Interviewer: A loop tyrosine sits just past a helix rich in glutamates on our target, nitrogen regulatory protein P-II from the Terrabacteria group. The target sequence is: MELKNAKLVVIITEAAIESNIISLIKSMGIKGYTIYHGVTGEGDRGVRFGSGGLGGFGENVRIETVISSEEKAEKVMREVCEQYLNNYAGIVYATDVRVIRIEKFSKK

The starting antibody Fv, numbered sequentially along each chain, is: VH: EVQLQESGTELVKPGASVKISCKASGYTFTRYSMHWVKQRPEQGLEWIGYISPYIEYSKYNEKFKVKATLTADQSSSTAYMQLNSLTSEDSAVYFCKRKINRRDGEDYWGQGTTLTVSS VL: DIELTQSPSSLSASLGGKVTITCKASQDVARLLGWYQHKPGKGPRLLIHYISKRAPGIPSRFRGSGSGRDYSFSISNLEGGDIATYYCLQELIGSTFGGGTKLEIK

A model of the two together, with the target as the first chain:
Amino acid sequence: MELKNAKLVVIITEAAIESNIISLIKSMGIKGYTIYHGVTGEGDRGVRFGSGGLGGFGENVRIETVISSEEKAEKVMREVCEQYLNNYAGIVYATDVRVIRIEKFSKK
Amino acid sequence: EVQLQESGTELVKPGASVKISCKASGYTFTRYSMHWVKQRPEQGLEWIGYISPYIEYSKYNEKFKVKATLTADQSSSTAYMQLNSLTSEDSAVYFCKRKINRRDGEDYWGQGTTLTVSS
Amino acid sequence: DIELTQSPSSLSASLGGKVTITCKASQDVARLLGWYQHKPGKGPRLLIHYISKRAPGIPSRFRGSGSGRDYSFSISNLEGGDIATYYCLQELIGSTFGGGTKLEIK
């Protein structure tokens, strides 16, 4: 088994669109992901959503996926941002990681 | 200002194909998906699909998955919709539209392209 | 796929009156629901987005409300210029329009 380079893509956003984010990344060929519930945070990313007129997060989710292809990681990040992050609070980012058995993480 | 300029009225024969264009100006074309909508008086408004121009990712309403092909040219800031195997049911007005920006309520539509399929 | 069931399909009302149109979604649309006005020979015009937020330049007599799967849209102080077909729209999963409501004013 060898260490291989990959991108850890992290999506932090409103819990209300969790299933929609998962459906989107699956349609783009992502098989493996991890979801963390009960996530809290604050900062200047409080994009107002129309019900109250004031910005801020309600319930949040963190979705992580390891993607071996830099090109695919960029496409996933851009599509998530374009489809959701102009309308819902959140952030998407990536960091470099090294993984063993990358095929298992990428394929599932 | 933001403008979506569609190709003009088309008259075509059954069985042919047509390619409708939507040229965007006044914003960064690659930052927004482009949607296509079919309008017929009796059937109202139907969503066809969208394209994300930078990554060239398209998603279709299942009803239109075989009928329509969405493409984009980043260098000309132009989205395209090709409609194949035309029938009289394809006679309609076709709009391009940008996805709503919820922060400011900005909504932009092309002027519409009237397609007439005549035997 | 998200289906939007819009009621009623047609409506007749008097000048100065009020009408209400409903839209039921097959699933929660995560607040991404809007309302459009469509007149013959013109492109659709956004009235309401994000359930209840008016688009720029839209008068306060146009109102939206709702949550989850159930949404309402109303026009008060009806004017002759309000003769149009009205559609709800969701944009969470692609875009889906309701079947439309034709409004006539007598």

How do they meet?

Designer: Everything said here about structures and outcomes comes from computed predictions, with nothing measured. That tyrosine, target Y88, lies against the first light-chain CDR loop. The heavy chain faces the helix carrying target E79, E82 and Q83.

Interviewer: What happens with heavy-chain S52→A?

Designer: This CDR-H2 serine hydrogen-bonds to target E79 and E82. The swap is strongly disfavored by the calculation, and no reliable pose emerges. Alanine lacks the hydroxyl, so the likely cost is leaving two carboxylates without that partner.

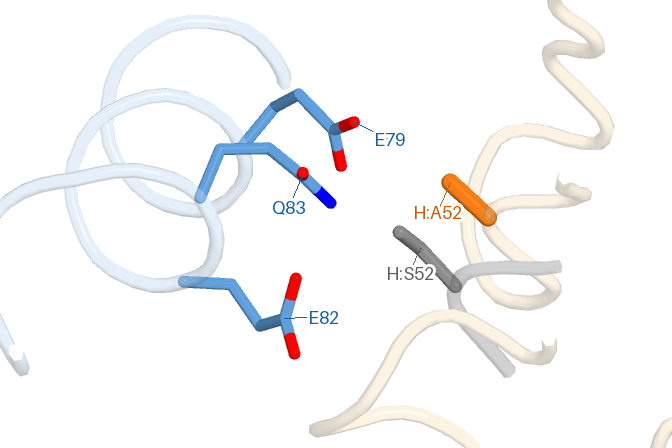
Heavy-chain S52→A, with the old side chain gray, the new one orange, and target E79, E82 and Q83 blue. Here and below, any dashes link polar atoms that lie close in one sampled model; the text counts only contacts that most of the models share.

Interviewer: And heavy-chain S52→L + light-chain V29→L?

Designer: The serine has those same bonds, while the CDR-L1 valine grazes target Y88. This pair is heavily disfavored, with no dependable placement. Losing the hydroxyl could again be enough, though the light-chain swap may contribute.

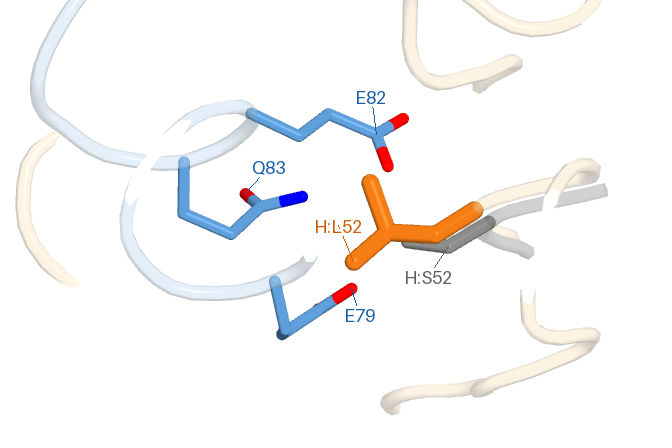
Heavy-chain S52→L, overlaid on the earlier pose, with target E79, E82 and Q83.

Interviewer: How does heavy-chain Y50→H fare?

Designer: The tyrosine, in CDR-H2, hydrogen-bonds to target E79 and rests against Q83. The calculation strongly disfavors histidine and leaves the complex uncertain. Presumably the shorter side chain cannot put a donor where the tyrosine puts its hydroxyl.

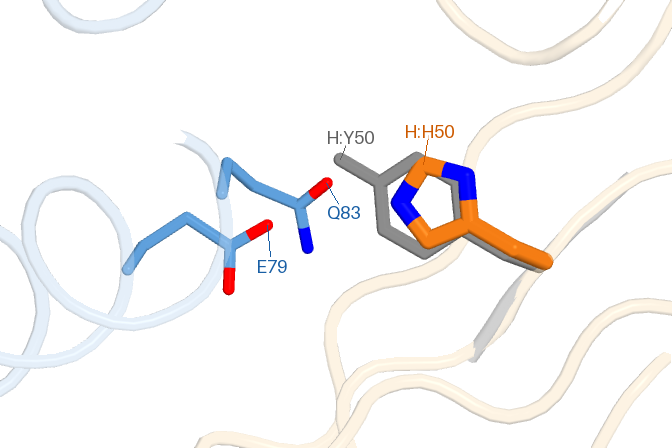
Heavy-chain Y50→H, overlaid on the earlier pose, with target E79 and Q83.

Interviewer: What about light-chain L92→V?

Designer: This CDR-L3 leucine lies against target N20. The variant comes out about level, so the starting design remains the incumbent, our best so far. Valine keeps that contact and adds a backbone hydrogen bond to target Y84, while heavy-chain R103 comes near target R45. Repulsion between the arginines may offset any gain.

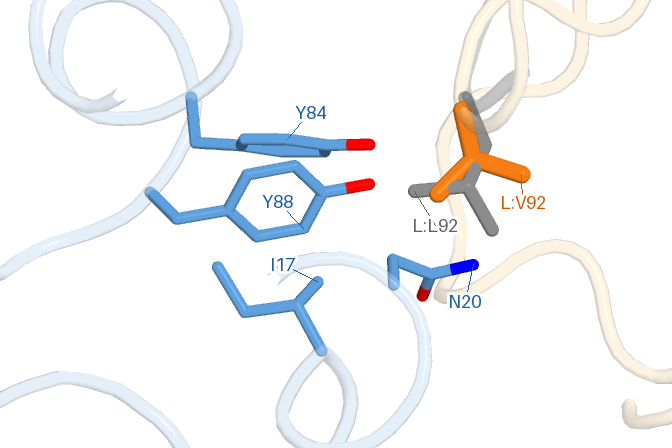
Light-chain L92→V with target I17, N20, Y84 and Y88.

Interviewer: And heavy-chain Y54→T?

Designer: Here a CDR-H2 ring leans on target R78. Threonine is sharply disfavored, and its contacts cannot be read reliably. An aromatic face offers arginine a broad surface that a small branched residue probably cannot replace.

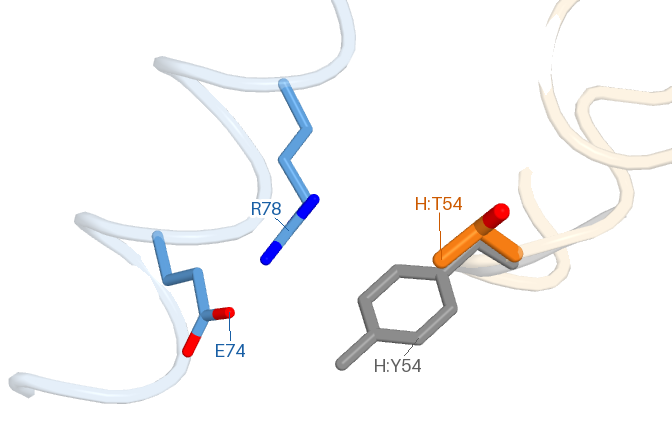
Heavy-chain Y54→T beside target E74 and R78.

Interviewer: What comes of heavy-chain Y50→I + R103→M?

Designer: The tyrosine engages target E79 and Q83, and the CDR-H3 arginine only brushes target N86. The calculation strongly disfavors the pair and settles on no clear pose. Isoleucine's side chain cannot hydrogen-bond to E79, a plausible cause, but the two swaps are not separated.

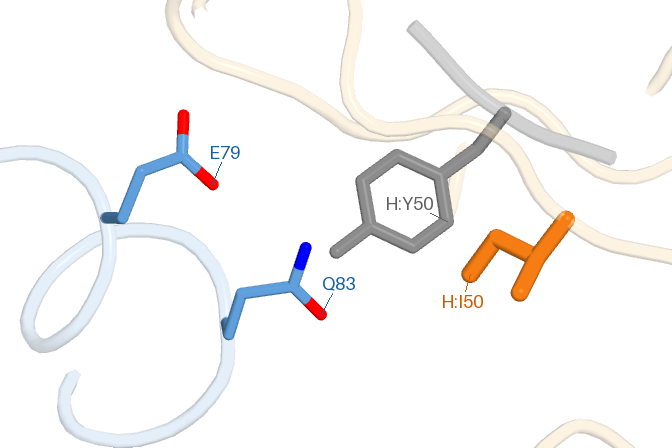
Heavy-chain Y50→I beside target E79 and Q83.

Interviewer: And heavy-chain Y32→R + Y50→T?

Designer: Y32, in CDR-H1, has marginal contact with target E82, and Y50 has the partners just described. The variant is disfavored, again without a trustworthy pose. Threonine's hydroxyl probably falls short of target E79. Why this pair suffers less than the other Y50 variants is unclear.

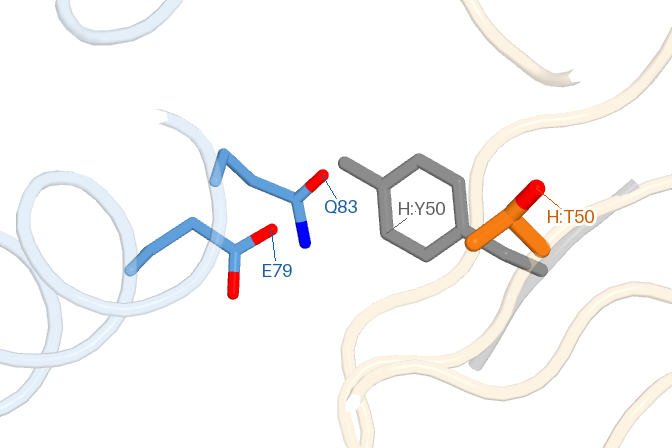
Heavy-chain Y50→T, overlaid on the earlier pose, with target E79 and Q83.

Interviewer: How about heavy-chain K99→Q + R103→T?

Designer: Both are in CDR-H3, where the lysine skims target E82, Q83 and N87, and the arginine skims N86. The pair is disfavored by a wide margin, with its placement unresolved. Removing two positive charges near an acidic helix may be the trouble, though neither swap can be blamed alone.

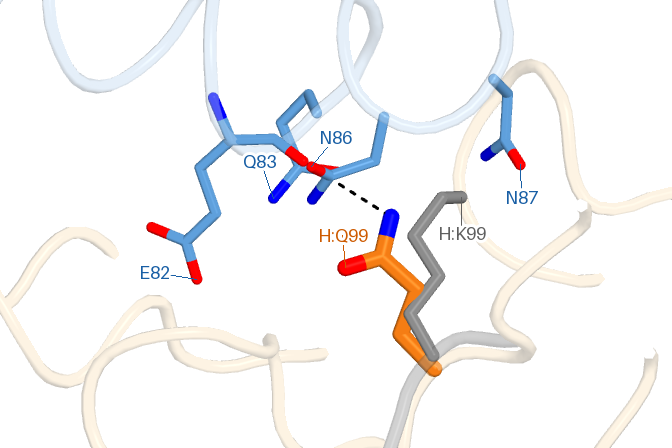
Heavy-chain K99→Q with target E82, Q83, N86 and N87.

Interviewer: What does heavy-chain N101→R do?

Designer: This CDR-H3 asparagine hardly reaches target N86. Arginine is favored by the calculation, and the variant becomes the incumbent. It forms a salt bridge with target E82 and lies against N86, so length and positive charge both seem useful. Elsewhere, heavy-chain S33 gains packing against E82, and light-chain Y50 hydrogen-bonds to the backbone of target N87. Heavy-chain S52 gives up its bond to E82 but keeps the one to E79.

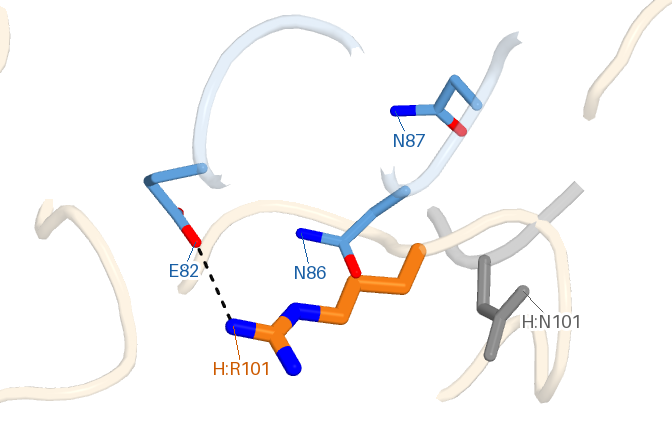
Heavy-chain N101→R with target E82, N86 and N87.

Interviewer: On that background, what about heavy-chain I100→H + light-chain L92→R?

Designer: The CDR-H3 isoleucine just grazes target N87, and the leucine rests on target N20. The calculation heavily disfavors this variant and offers no reliable complex. A long, charged arginine may fit poorly where leucine and valine both serve, but the histidine could also be responsible.

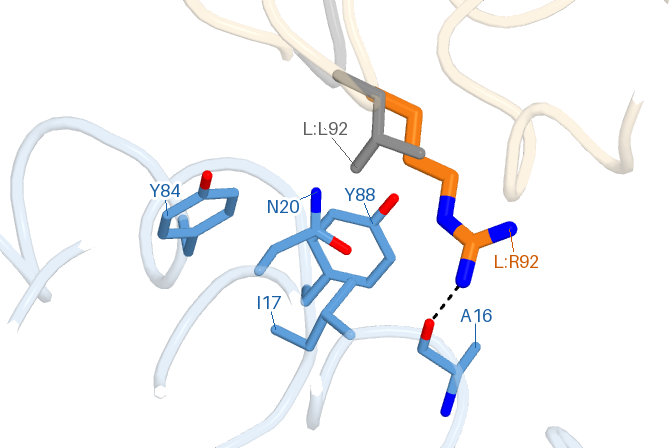
Light-chain L92→R with target A16, I17, N20, Y84 and Y88.

Interviewer: And light-chain A30→V?

Designer: The CDR-L1 alanine touches target Y88 and makes a backbone hydrogen bond to it. Valine is favored and joins heavy-chain R101 in the incumbent. It keeps both interactions and reaches target A16 and I17, while light-chain L92 now meets Y88 too. The two extra methyl groups appear to fill out a small hydrophobic patch.

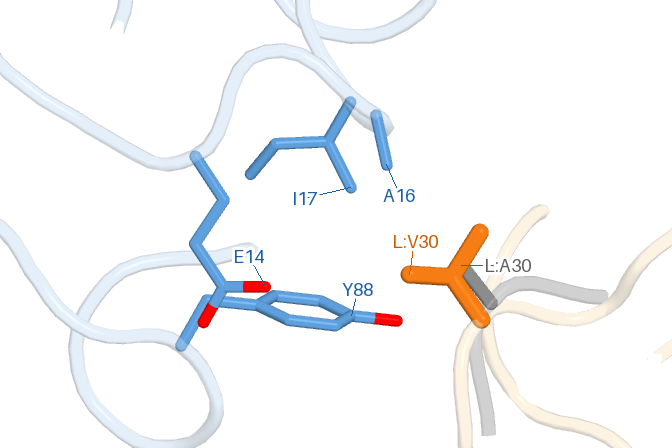
Light-chain A30→V with target E14, A16, I17 and Y88.

Interviewer: What happens with heavy-chain I55→V + light-chain I93→N?

Designer: The CDR-H2 isoleucine sits against target K75 and E79, and the CDR-L3 one scarcely meets target N20. The calculation favors the pair, so both are carried forward. Their own contacts are unchanged, but heavy-chain Y54 gains packing on target E74, and heavy-chain Y57 on target S27. A smaller residue may let CDR-H2 settle closer, although neither swap can take the credit alone.

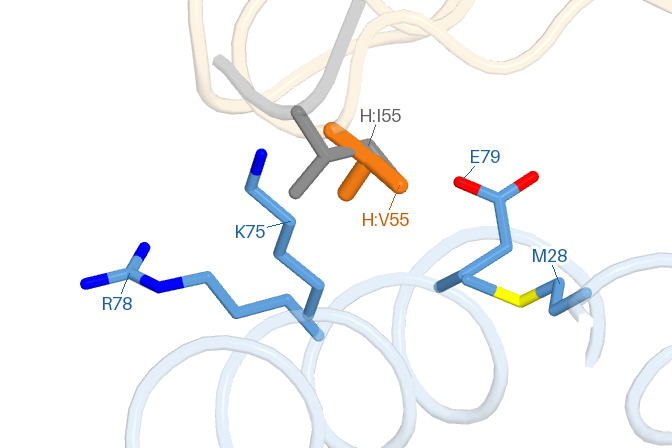
Heavy-chain I55→V with target M28, K75, R78 and E79.

Interviewer: How does heavy-chain Y57→F compare?

Designer: This CDR-H2 tyrosine covers target L24, S27, M28 and E79, and hydrogen-bonds to S27. Phenylalanine is neither favored nor disfavored, so tyrosine stays. The ring keeps its packing without the hydrogen bond, and light-chain L92 gains a backbone bond to target Y84. That suggests the ring matters more than the hydroxyl on this partly hydrophobic surface.

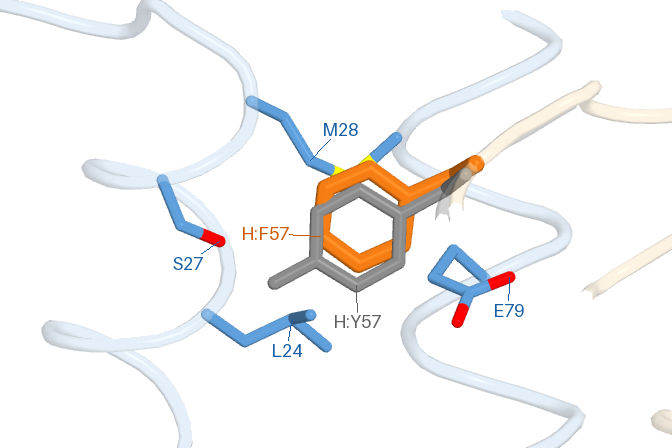
Heavy-chain Y57→F with target L24, S27, M28 and E79.

Interviewer: And heavy-chain I100→F + D104→T?

Designer: In CDR-H3, the isoleucine brushes target N87 and the aspartate has no lasting target contact. The result is roughly a tie, and the incumbent stands. The replacements stay just as peripheral, which probably explains it, although heavy-chain K99 picks up packing against target E82.

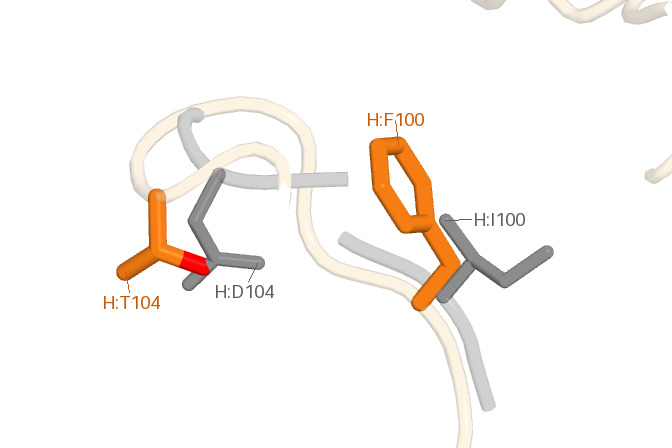
Heavy-chain I100→F + D104→T, with no target residue near enough to draw.

Interviewer: What about light-chain R54→L?

Designer: This CDR-L2 arginine has no consistent partner on the target. The calculation shows no real preference, so the swap is not kept. Leucine finds no partner either. Light-chain V29 loses a backbone hydrogen bond to target Y88, apparently at little cost.

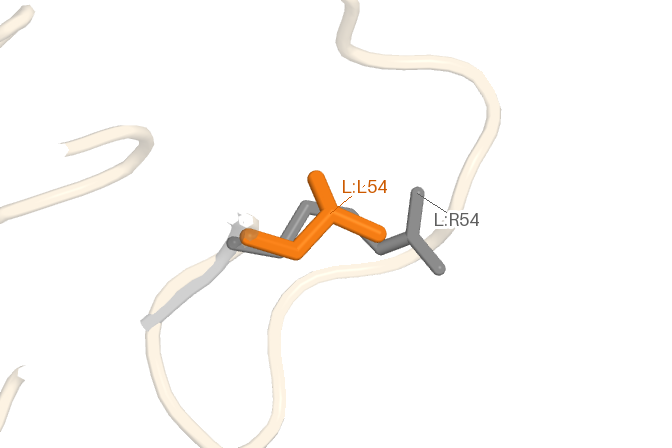
Light-chain R54→L, with no target residue near enough to draw.

Interviewer: And heavy-chain Y32→H?

Designer: The CDR-H1 tyrosine only skirts target E82. Histidine comes out about even, leaving the incumbent in place. Its contact is just as faint, so neither ring seems to contribute much directly.

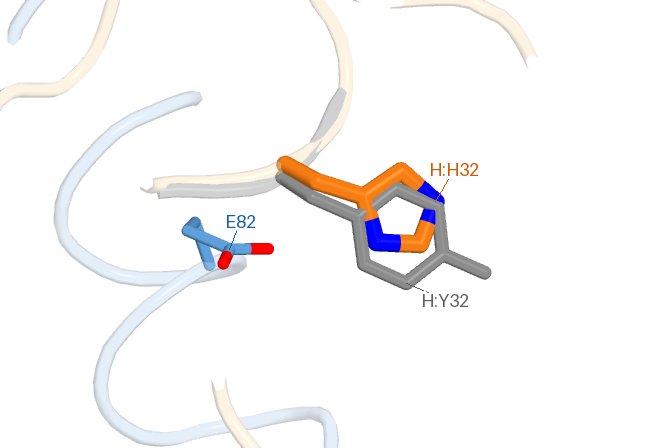
Heavy-chain Y32→H beside target E82.

Interviewer: Which design is best overall?

Designer: The one with heavy-chain I55→V + N101→R and light-chain A30→V + I93→N. The calculation strongly favors it over the start, and its interface is predicted with confidence. Its sequence is: VH: EVQLQESGTELVKPGASVKISCKASGYTFTRYSMHWVKQRPEQGLEWIGYISPYVEYSKYNEKFKVKATLTADQSSSTAYMQLNSLTSEDSAVYFCKRKIRRRDGEDYWGQGTTLTVSS VL: DIELTQSPSSLSASLGGKVTITCKASQDVVRLLGWYQHKPGKGPRLLIHYISKRAPGIPSRFRGSGSGRDYSFSISNLEGGDIATYYCLQELNGSTFGGGTKLEIK

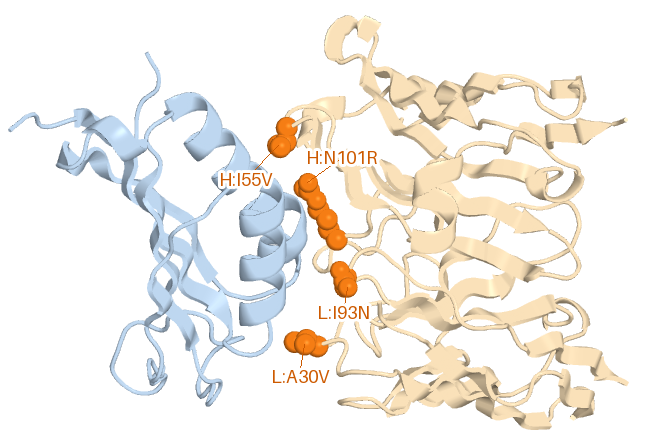
The final complex, with the target pale blue, the binder pale orange, and side chains that differ from the start as orange spheres.

Interviewer: So what does this target want from a binder?

Designer: The predictions favor hydrogen-bond donors and positive charge facing target E79, E82 and Q83. On the heavy chain, that means serines at 33 and 52, tyrosine at 50, arginine at 101 and probably lysine at 99. They also favor aromatic rings at heavy-chain 54, against target R78, and 57, against target L24 and M28, where phenylalanine serves about as well. A compact hydrophobic residue fits between them at 55.

Around target N87 and Y88, the modelled interface uses backbone hydrogen bonds from heavy-chain R102 and light-chain V30, with nonpolar packing from light-chain V30, L32 and L92. Valine is preferred to alanine at light-chain 30. Light-chain R31 pairs with target E14, though no swap tests it.

The predictions argue against removing the hydroxyl at heavy-chain 52 or shortening the tyrosines at heavy-chain 50 and 54. Less certainly, since those swaps come in pairs, they also argue against stripping positive charge from CDR-H3 or placing arginine at light-chain 92.